# Antibody Fv designs against a bacterial glutamate uptake regulatory protein

Target, bacterial glutamate uptake regulatory protein: MRKNGVILRQVALVDPKAVGLGETFFVAVRTSKHDDDWLTAFTEAVIAIPEILEVHRLTGDIDYLLKVQVGATAKFDRIYKNLISRISLYNVTSSLSMETIKSTTALKV

Starting Fv (chains H: and L:, each numbered sequentially; unprefixed residues are the target's): VH: QVQLVETGGGLVQPGGSLRLSCEASEIIISKNEMTWVRQAPGKGLEWVSLIGFLGYKNLSDSLKGRFTVSRDNSKNTMNLEMNSLRAGDTAVYYCARASYDLYGAIDVWGQGTTVTVSS VL: AIQLTQSPSSLSASVGDRVTITCQATHDINSFVNWYQQKPGKAPKLLIYDTSKLHTGVPSRFSGSGFGTTFTFTISSLQPEDIATYFCHQHFQLRQIFGPGTKVEIK

Co-folded model of the target and the binder:
């Protein structure tokens, strides 16, 4: 299974609050730039920031959705500053997750 | 210890070419944003180029078309190809690392290598 | 294009004096200003990043402030080892620009 690429990797699931990382932000990004240079620079910026756990390129009105895991709102502000220091963003909307109702990586196969 | 060491400097005639190399120890060049900065004798610092860890490249507008930045991941080196050299390119050339954690501030500098363009 | 200027271009002060250097940007660069010290014959050394944050191992007599287009670098009590040229620098959206430098000497 793992050798055939069906199983990607094995990891432990950690309670974020237990390690002091209890704040989840979802960041919607719109950009006026979609060329390859911008995309490479954006990709470098998000990969360089370990607090950014997920980045998805979406169809529709929002171009990218980021999932950011931090311990405090002030640390989220630091991550935002890091992004805008490196890449031009058209519009950014951030939302704090007030409650995780469901979260699973298990696939029903 | 984290170190950056530049090589390839020397004396060259106008119109000539040089290739500078930057070798790193205890950092992996292909996992960092790397930059070239130069300083003419008695003058200030001037940014030359950068290369990001996924290969994004940018150069100072005045040097585009004459200089090219690249890296060789197998040798853990960054390179600067300098063509059509002019007297104004005479400088010490520093290899440096910009830190994402420090909002792009340059936290590691090499010793520099001297390029002299003499007619 | 963004340009940085510094004032003064040089200064002389006595040991223990307060020294202030100003950096001006032609456009708003938020807080993304760094300060470097360069001693003769040496590579530059990072002192301050993001306007006011001290890099590891930098003495507390060094400080910075500002926002937008005007930034200030201060040495609260000048020491003999502070003889150097000081540069402001910005790294904004994958472009880097240095100020022209300020030479600091002891009277």
């Amino acid at each position: 299974m793992r050798k055939n690429g069906v199983i990607l990797r094995q990891v432990a699931l950690v309670d974020p609050k237990a390690v002091g990382l209890g704040e989840t932000f979802f960041v919607a990004v719109r950009t006026s730039k979609h060329d390859d240079d911008w995309l490479t620079a954006f990709t470098e910026a998000v990969i360089a920031i370990p607090e950014i756990l997920e980045v998805h390129r979406l169809t529709g009105d929002i171009d990218y959705l980021l999932k950011v895991q931090v311990g405090a709102t002030a640390k989220f502000d630091r991550i935002y500053k890091n992004l805008i220091s490196r890449i031009s963003l058209y519009n950014v909307t951030s939302s704090l997750s007030m409650e995780t109702i469901k979260s699973t990586t298990a696939l029903k196969v | 210890q984290v170190q950056l060491v530049e090589t390839g400097g020397g004396l060259v005639q106008p119109g000539g070419s040089l290739r500078l190399s930057c070798e790193a120890s205890e950092i992996i060049i292909s996992k960092n944003e790397m930059t070239w900065v130069r300083q003419a004798p008695g003058k200030g610092l001037e940014w030359v180029s950068l290369i990001g860890f996924l290969g994004y490249k940018n150069l100072s507008d005045s040097l585009k078309g004459r200089f090219t930045v690249s890296r060789d991941n197998s040798k853990n080196t960054m390179n600067l190809e300098m063509n059509s050299l002019r007297a104004g390119d005479t400088a010490v050339y520093y290899c440096a690392r910009a830190s994402y954690d420090l909002y792009g501030a340059i936290d590691v500098w090499g010793q520099g290598t001297t390029v002299t363009v003499s007619s | 294009a963004i340009q940085l200027t510094q004032s003064p271009s040089s200064l002389s002060a006595s040991v223990g004096d307060r020294v202030t250097i100003t950096c001006q940007a032609t456009h708003d660069i938020n807080s993304f200003v760094n300060w470097y010290q360069q001693k003769p014959g040496k590579a530059p050394k990072l002192l301050i990043y993001d306007t006011s944050k001290l890099h590891t191992g930098v003495p507390s007599r060094f400080s910075g402030s500002g926002f937008g287009t005007t930034f200030t670098f201060t040495i609260s009590s000048l020491q003999p080892e502070d003889i150097a040229t000081y540069f402001c620098h910005q790294h904004f959206q994958l472009r880097q620009i240095f100020g022209p430098g300020t030479k600091v000497e002891i009277k």

All structures and binding outcomes here were computed, and none was checked by experiment.

## Design 1: H:Phe53Arg and H:Leu54Tyr

These CDR-H2 swaps lowered predicted affinity relative to the starting Fv. H:Phe53 had rested on Glu44, Ile47 and Ala48, and H:Leu54 on Thr43 and Glu44. The variant could not be placed reliably, but charge and extra bulk may have suited this partly nonpolar helix face poorly.

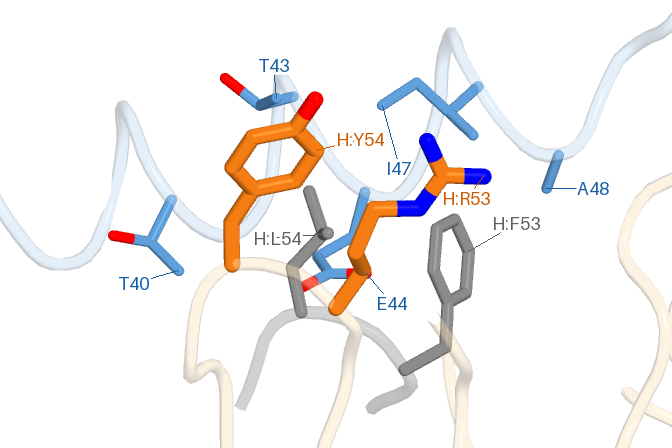
H:Phe53Arg and H:Leu54Tyr near Glu44, Ile47 and Ala48, with old side chains gray, new ones orange and target residues blue. Dashes in these pictures mark polar contacts in a single prediction; only those that persist from model to model count as bonds in the text.

## Design 2: H:Tyr56Asp and L:Phe32Tyr

This pair was predicted to be severely damaging and gave no dependable pose. H:Tyr56 in CDR-H2 had covered Asp37, Thr40 and Ala41, where an aspartate risked repulsion from Asp37 and Glu44. L:Phe32 in CDR-L1 had lain against Lys81, Ile84 and Ser85, perhaps leaving little room for a hydroxyl.

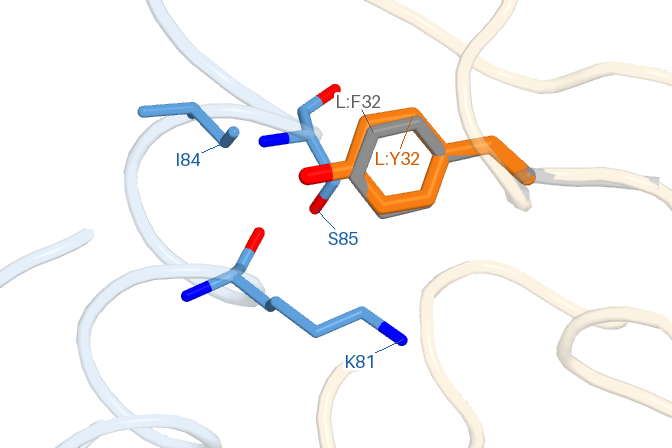
L:Phe32Tyr overlaid on the earlier pose, beside Lys81, Ile84 and Ser85.

## Design 3: H:Glu33Asp and L:Phe32Ile

Predicted affinity was lower with these swaps, and the binding geometry was uncertain. The shorter acid in CDR-H1 may have missed H:Glu33's salt bridge with Arg86, while branched isoleucine could not offer the flat surface of L:Phe32.

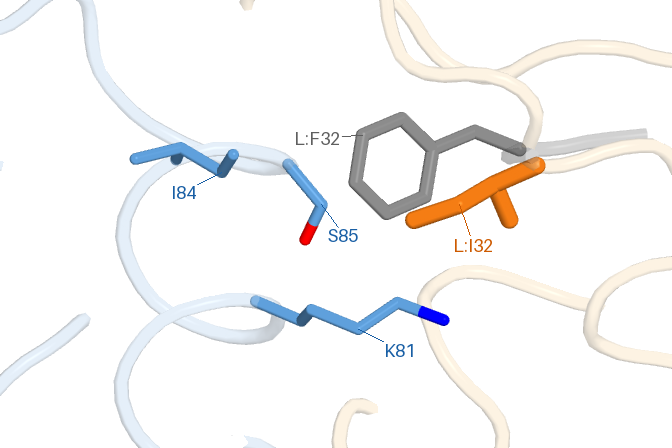
L:Phe32Ile superimposed on the earlier pose, near Lys81, Ile84 and Ser85.

## Design 4: L:Phe32Asp and L:Gln93Lys

The combination was expected to reduce affinity sharply. L:Gln93 in CDR-L3 had made a backbone-to-backbone hydrogen bond with Ser85 and leaned on the loop residues Ile87 and Ser88. No trustworthy complex emerged; losing the L:Phe32 ring or bringing lysine near Arg86 could each have contributed.

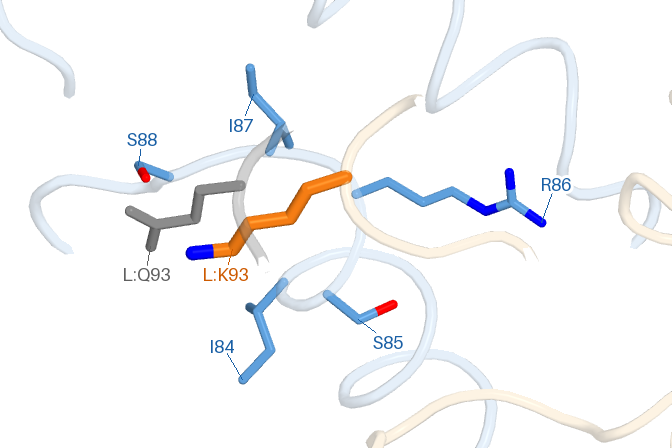
L:Gln93Lys beside the target stretch from Ile84 to Ser88.

## Design 5: L:His91Phe and L:Gln93Tyr

These CDR-L3 swaps were predicted to be tolerated, with no clear gain, so the starting Fv remained the current lead. L:Phe91 packed against Arg86, which histidine had only grazed. L:Tyr93 contacted Trp38 and Ile87, and its backbone bonded to Arg86 instead of Ser85. The new contacts apparently just balanced the old.

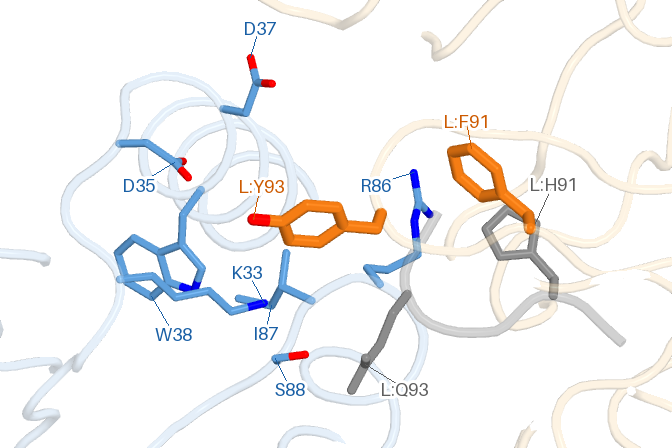
L:His91Phe and L:Gln93Tyr with Trp38, Arg86, Ile87 and Ser88.

## Design 6: H:Gly55Asn and H:Tyr100Trp

Predicted affinity was essentially unchanged, and neither swap was kept. In CDR-H3, H:Trp100 preserved tyrosine's packing on Ala48 and Arg86 and its backbone bond to Asn82, while also reaching Ala45. In CDR-H2, H:Asn55 lost glycine's backbone hydrogen bond to Glu44, possibly offsetting the larger ring's contribution.

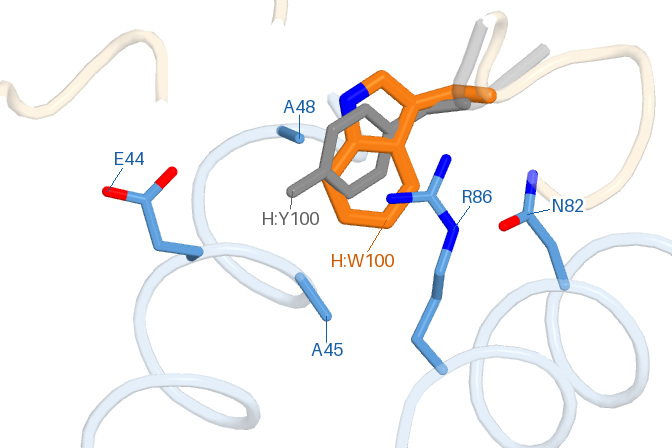
H:Tyr100Trp among Glu44, Ala45, Ala48, Asn82 and Arg86.

## Design 7: H:Phe53Arg and H:Tyr103Asn

Predicted affinity fell steeply, and the modelled placement was unreliable. H:Tyr103 in CDR-H3 had lain along Arg78, Lys81 and Asn82, where a ring can cover the hydrocarbon stems of basic side chains. With H:Phe53 also replaced, the design probably gave up aromatic packing on both target helices.

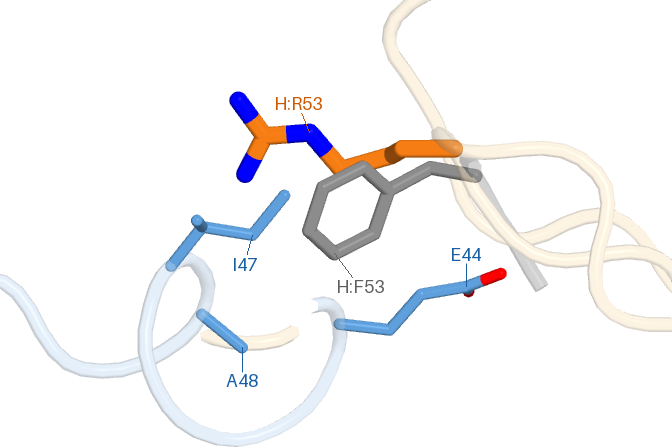
H:Phe53Arg next to Glu44, Ile47 and Ala48.

## Design 8: H:Tyr103Asn and L:Phe32Ile

Together these were predicted to be highly damaging. Both original rings had touched Lys81, and their smaller replacements plausibly left that helix poorly covered, although no credible pose was available to show it.

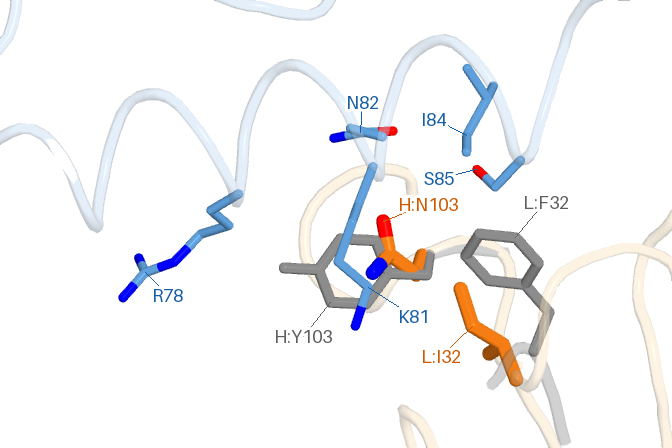
H:Tyr103Asn and L:Phe32Ile laid onto the earlier pose, with Arg78, Lys81, Asn82 and Ser85.

## Design 9: H:Gly104Asp and L:Leu94Asn

Predicted affinity was higher, and this design became the current lead. H:Asp104 in CDR-H3 formed a salt bridge with Arg86, which glycine had scarcely reached. L:Asn94 in CDR-L3 traded leucine's packing on Ala41 for faint contact with Ala41 and Arg86. The charge pair seemed the likelier benefit, though it was not tested alone.

Neighbors shifted too. H:Phe53 gained a backbone bond to Glu44 but left Ala48, L:Ser31 bonded to Arg78, and L:Phe32 reached Asn82. H:Tyr100 lost its bond to Asn82, and H:Tyr103 its packing on Lys81.

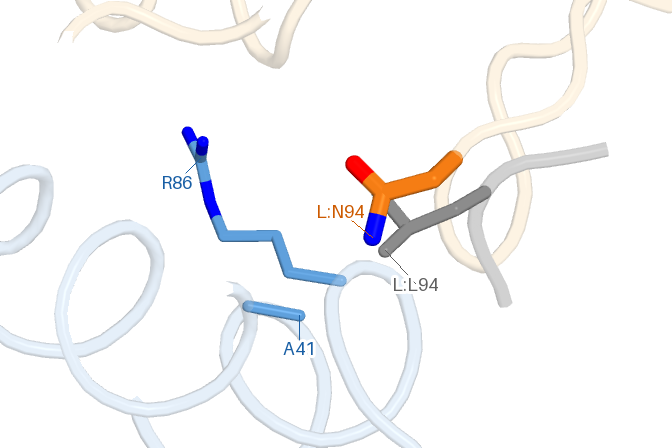
L:Leu94Asn with Ala41 and Arg86.

## Design 10: L:Ser31Asp and L:Gln93Tyr

Against the new lead, this pair was expected to reduce affinity greatly. L:Ser31 in CDR-L1 had bonded to Arg78, and L:Gln93 had bonded to the backbone at Ile84 and Ser85 while packing from Arg86 to Ser88. Aspartate beside arginine looked reasonable, and tyrosine had been accommodated in design 5. Without a reliable pose, the loss remained unexplained.

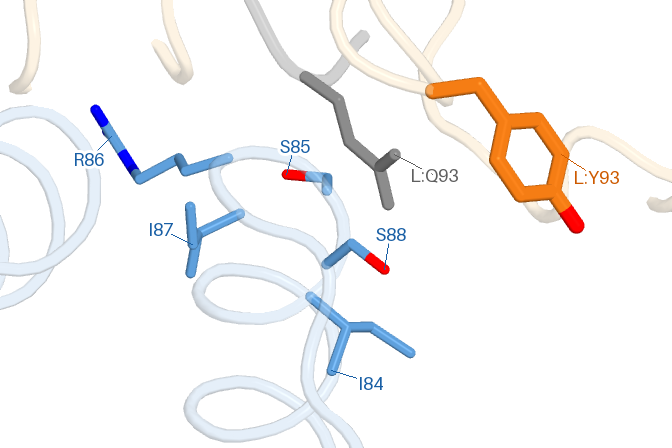
L:Gln93Tyr placed on the earlier pose, alongside Ile84 through Ser88.

## Design 11: L:Asn30Ser and L:Gln96Ser

These swaps were predicted to be advantageous and were carried into the current lead. L:Ser30 in CDR-L1 only brushed Lys81, against which asparagine had packed. Position L:96 in CDR-L3 had no persistent target contact before or after. The contacts did not account for the gain.

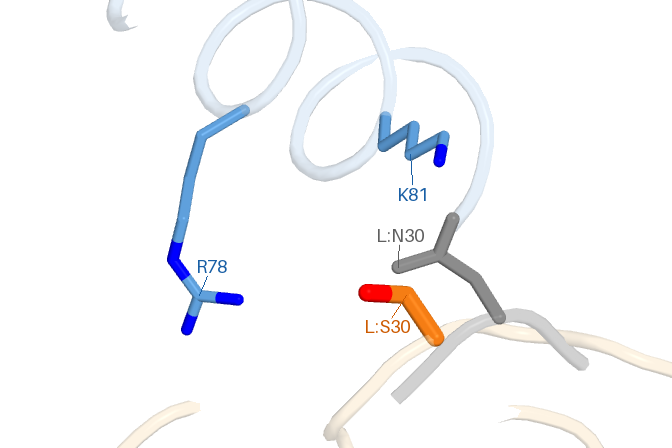
L:Asn30Ser near Arg78 and Lys81.

## Design 12: L:Phe32Trp and L:Gln93Asn

Predicted affinity was far lower, with no well-defined complex. Tryptophan may have crowded the site that L:Phe32 occupied against Lys81, Asn82 and Ser85. Asparagine, shorter than L:Gln93, may have fallen short of the Ile84 backbone.

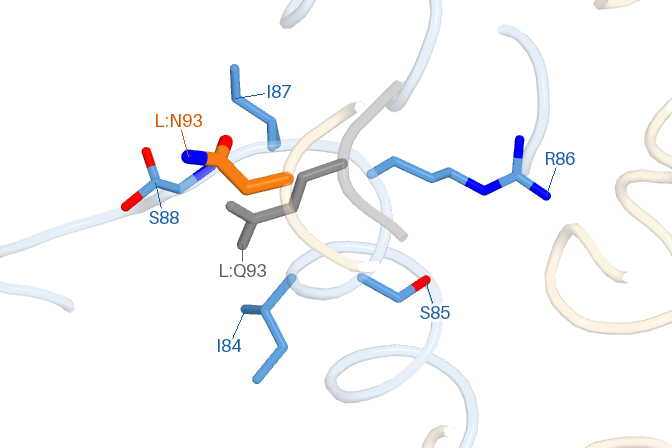
L:Gln93Asn facing Ile84 through Ser88.

## Design 13: H:Glu33Tyr and L:Phe32Trp

This pairing was predicted to be damaging. H:Glu33 no longer held a steady target contact in the current lead, and tyrosine only skimmed Glu44. L:Trp32 touched Lys81, Asn82 and Ser85, just as phenylalanine had, so the contacts gave no clear reason for the decline.

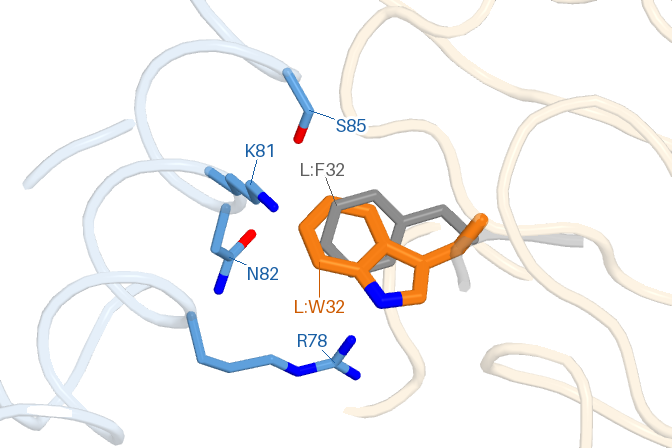
L:Phe32Trp against Arg78, Lys81, Asn82 and Ser85.

## Design 14: H:Tyr56Ser and L:Phe32Trp

The two swaps were expected to reduce affinity. H:Ser56 gave up Asp37 but kept Thr40, Ala41 and the backbone bond to Glu44, and added a side-chain hydrogen bond to Glu44. L:Trp32 stayed on Lys81 and Asn82 but exchanged Ser85 for Arg78, suggesting that the larger ring sat differently.

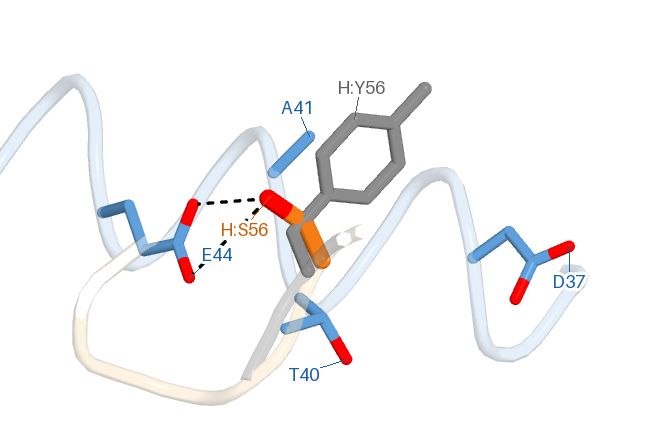
H:Tyr56Ser near Asp37, Thr40, Ala41 and Glu44.

## Design 15: H:Glu33Tyr and H:Tyr56Ser

Combined, these were expected to enhance affinity, and both entered the current lead. H:Tyr33 packed against Glu44, replacing an acid with no stable partner. H:Ser56 again left Asp37 and added a hydrogen bond to Glu44, a good match between a small hydroxyl donor and a carboxylate. Since each swap had fared worse alongside L:Trp32, tryptophan was the probable liability in designs 13 and 14.

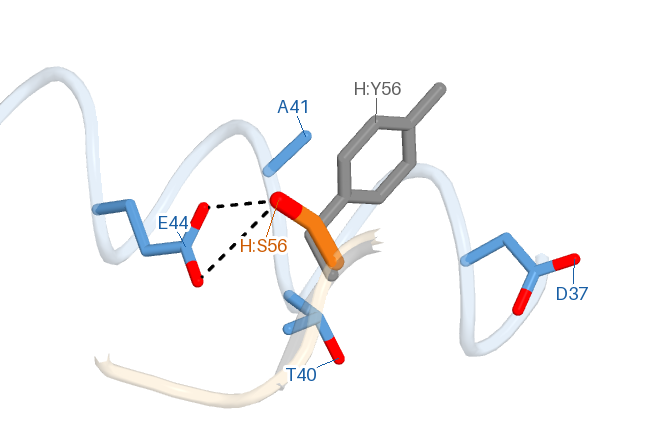
H:Tyr56Ser with Asp37, Thr40, Ala41 and Glu44.

## Design 16: H:Phe53Tyr and H:Gly55Ser

Predicted affinity dropped markedly with these CDR-H2 swaps. H:Tyr53 kept its backbone bond to Glu44 but packed on Ala48 instead of Glu44 and Ile47. H:Ser55 lost glycine's bond to Glu44, as asparagine had, suggesting that this backbone geometry favored glycine. Elsewhere, H:Tyr100 reached Pro50 but lost a backbone bond to Arg86, and L:Phe32 left Asn82.

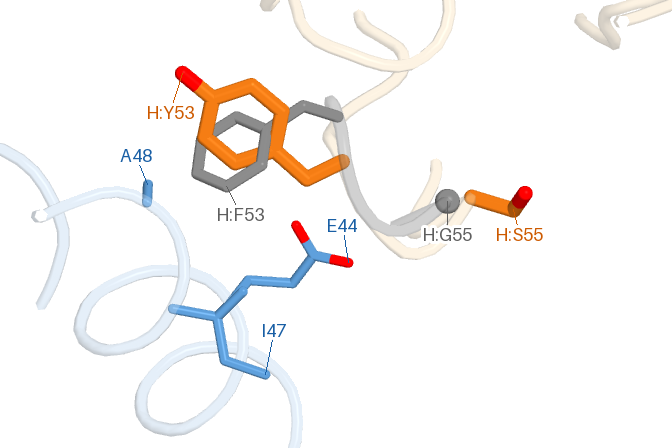
H:Phe53Tyr and H:Gly55Ser near Glu44, Ile47 and Ala48, with the old binder laid onto the new pose.

## Design 17: H:Leu54Asn and L:His91Phe

The pair was predicted to be strongly damaging. H:Asn54 kept its Glu44 contacts and bonded to the Thr40 backbone, but lost leucine's packing on Thr43. Either residue at L:91 only grazed Ser85, making H:Asn54 the likelier culprit. New packing by H:Phe53 on Ala48 and H:Tyr100 on Ile49 came as H:Ser56 left Ala41, L:Phe32 left Asn82 and H:Tyr100 lost its Arg86 bond.

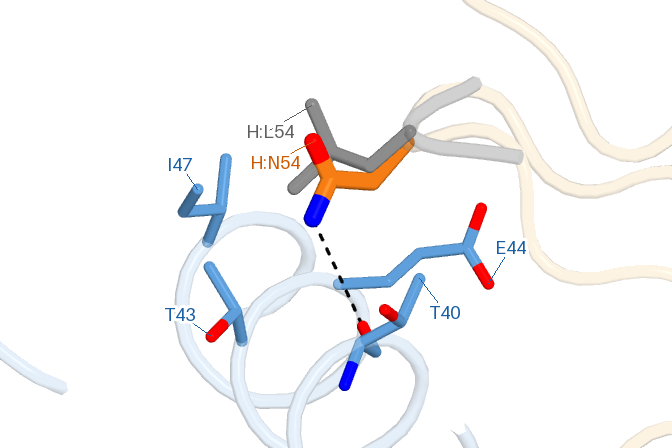
H:Leu54Asn beside Thr40, Thr43, Glu44 and Ile47.

## Design 18: H:Phe53Leu and H:Tyr103His

Predicted affinity was much lower. H:Leu53 retained the backbone bond to Glu44 but not the ring's packing on Glu44 and Ile47. H:His103 exchanged packing on Asn82 for a hydrogen bond to Arg78. H:Leu54 reached Ile47 and L:Asp28 paired with Lys81, but H:Tyr33 left Glu44, H:Ser56 left Ala41 and H:Tyr100 lost its Arg86 bond. The new contacts apparently could not replace the old.

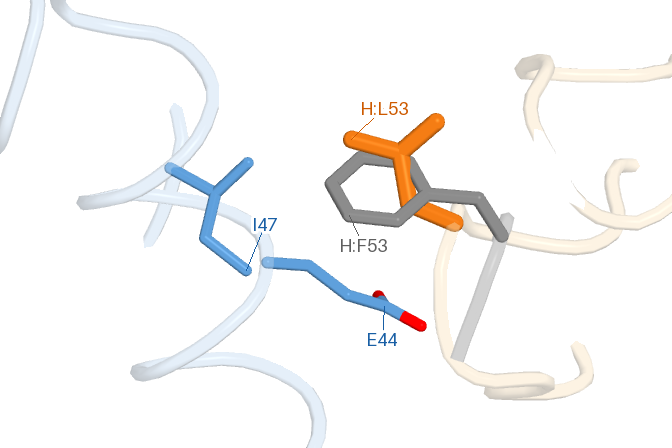
H:Phe53Leu next to Glu44 and Ile47.

## The final design

Design 15 was the best overall, carrying H:Glu33Tyr, H:Tyr56Ser, H:Gly104Asp, L:Asn30Ser, L:Leu94Asn and L:Gln96Ser. Its predicted affinity was far higher than that of the starting Fv, although the modelled interface was only moderately certain.

Final Fv: VH: QVQLVETGGGLVQPGGSLRLSCEASEIIISKNYMTWVRQAPGKGLEWVSLIGFLGSKNLSDSLKGRFTVSRDNSKNTMNLEMNSLRAGDTAVYYCARASYDLYDAIDVWGQGTTVTVSS VL: AIQLTQSPSSLSASVGDRVTITCQATHDISSFVNWYQQKPGKAPKLLIYDTSKLHTGVPSRFSGSGFGTTFTFTISSLQPEDIATYFCHQHFQNRSIFGPGTKVEIK

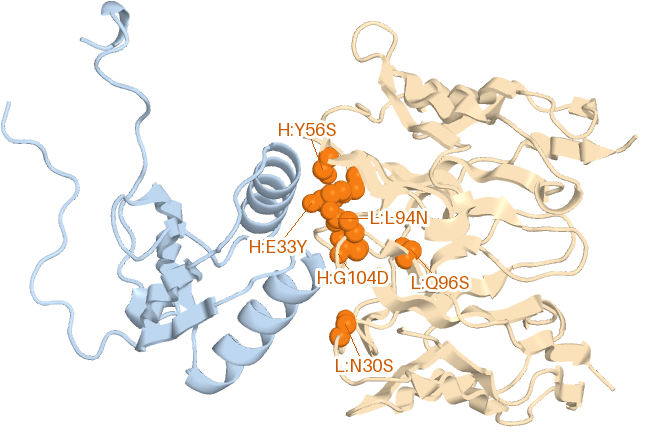
The whole final complex, with the target pale blue, the binder pale orange and side chains changed from the start as orange spheres.

## What this target wanted from a binder

The predictions favored a binder spanning two helical patches, with the caveat that every swap was tested in a pair. Around Glu44, they favored backbone hydrogen bonds from H:53 through H:56, with phenylalanine at H:53 covering Ile47, leucine at H:54 covering Thr43, and glycine at H:55. A small hydroxyl at H:56 and tyrosine at H:33 completed this patch, and a large aromatic at H:100 covered Ala48.

From Arg78 to Ser88, they favored acids at H:104 and L:50, paired with Arg86 and Arg78 respectively. Rings supplied the packing: L:Phe32 along Lys81, Asn82 and Ser85, H:Tyr103 on Asn82, and L:Phe92 on Ser85. Glutamine at L:93 bonded to the target backbone and lay against the adjoining loop.

The predictions argued against replacing L:Phe32, H:Phe53, H:Leu54 or H:Tyr103, even conservatively, since every design that did so fared worse. They also disfavored designs placing an acid at H:56, near Asp37 and Glu44, or trading established packing for new hydrogen bonds.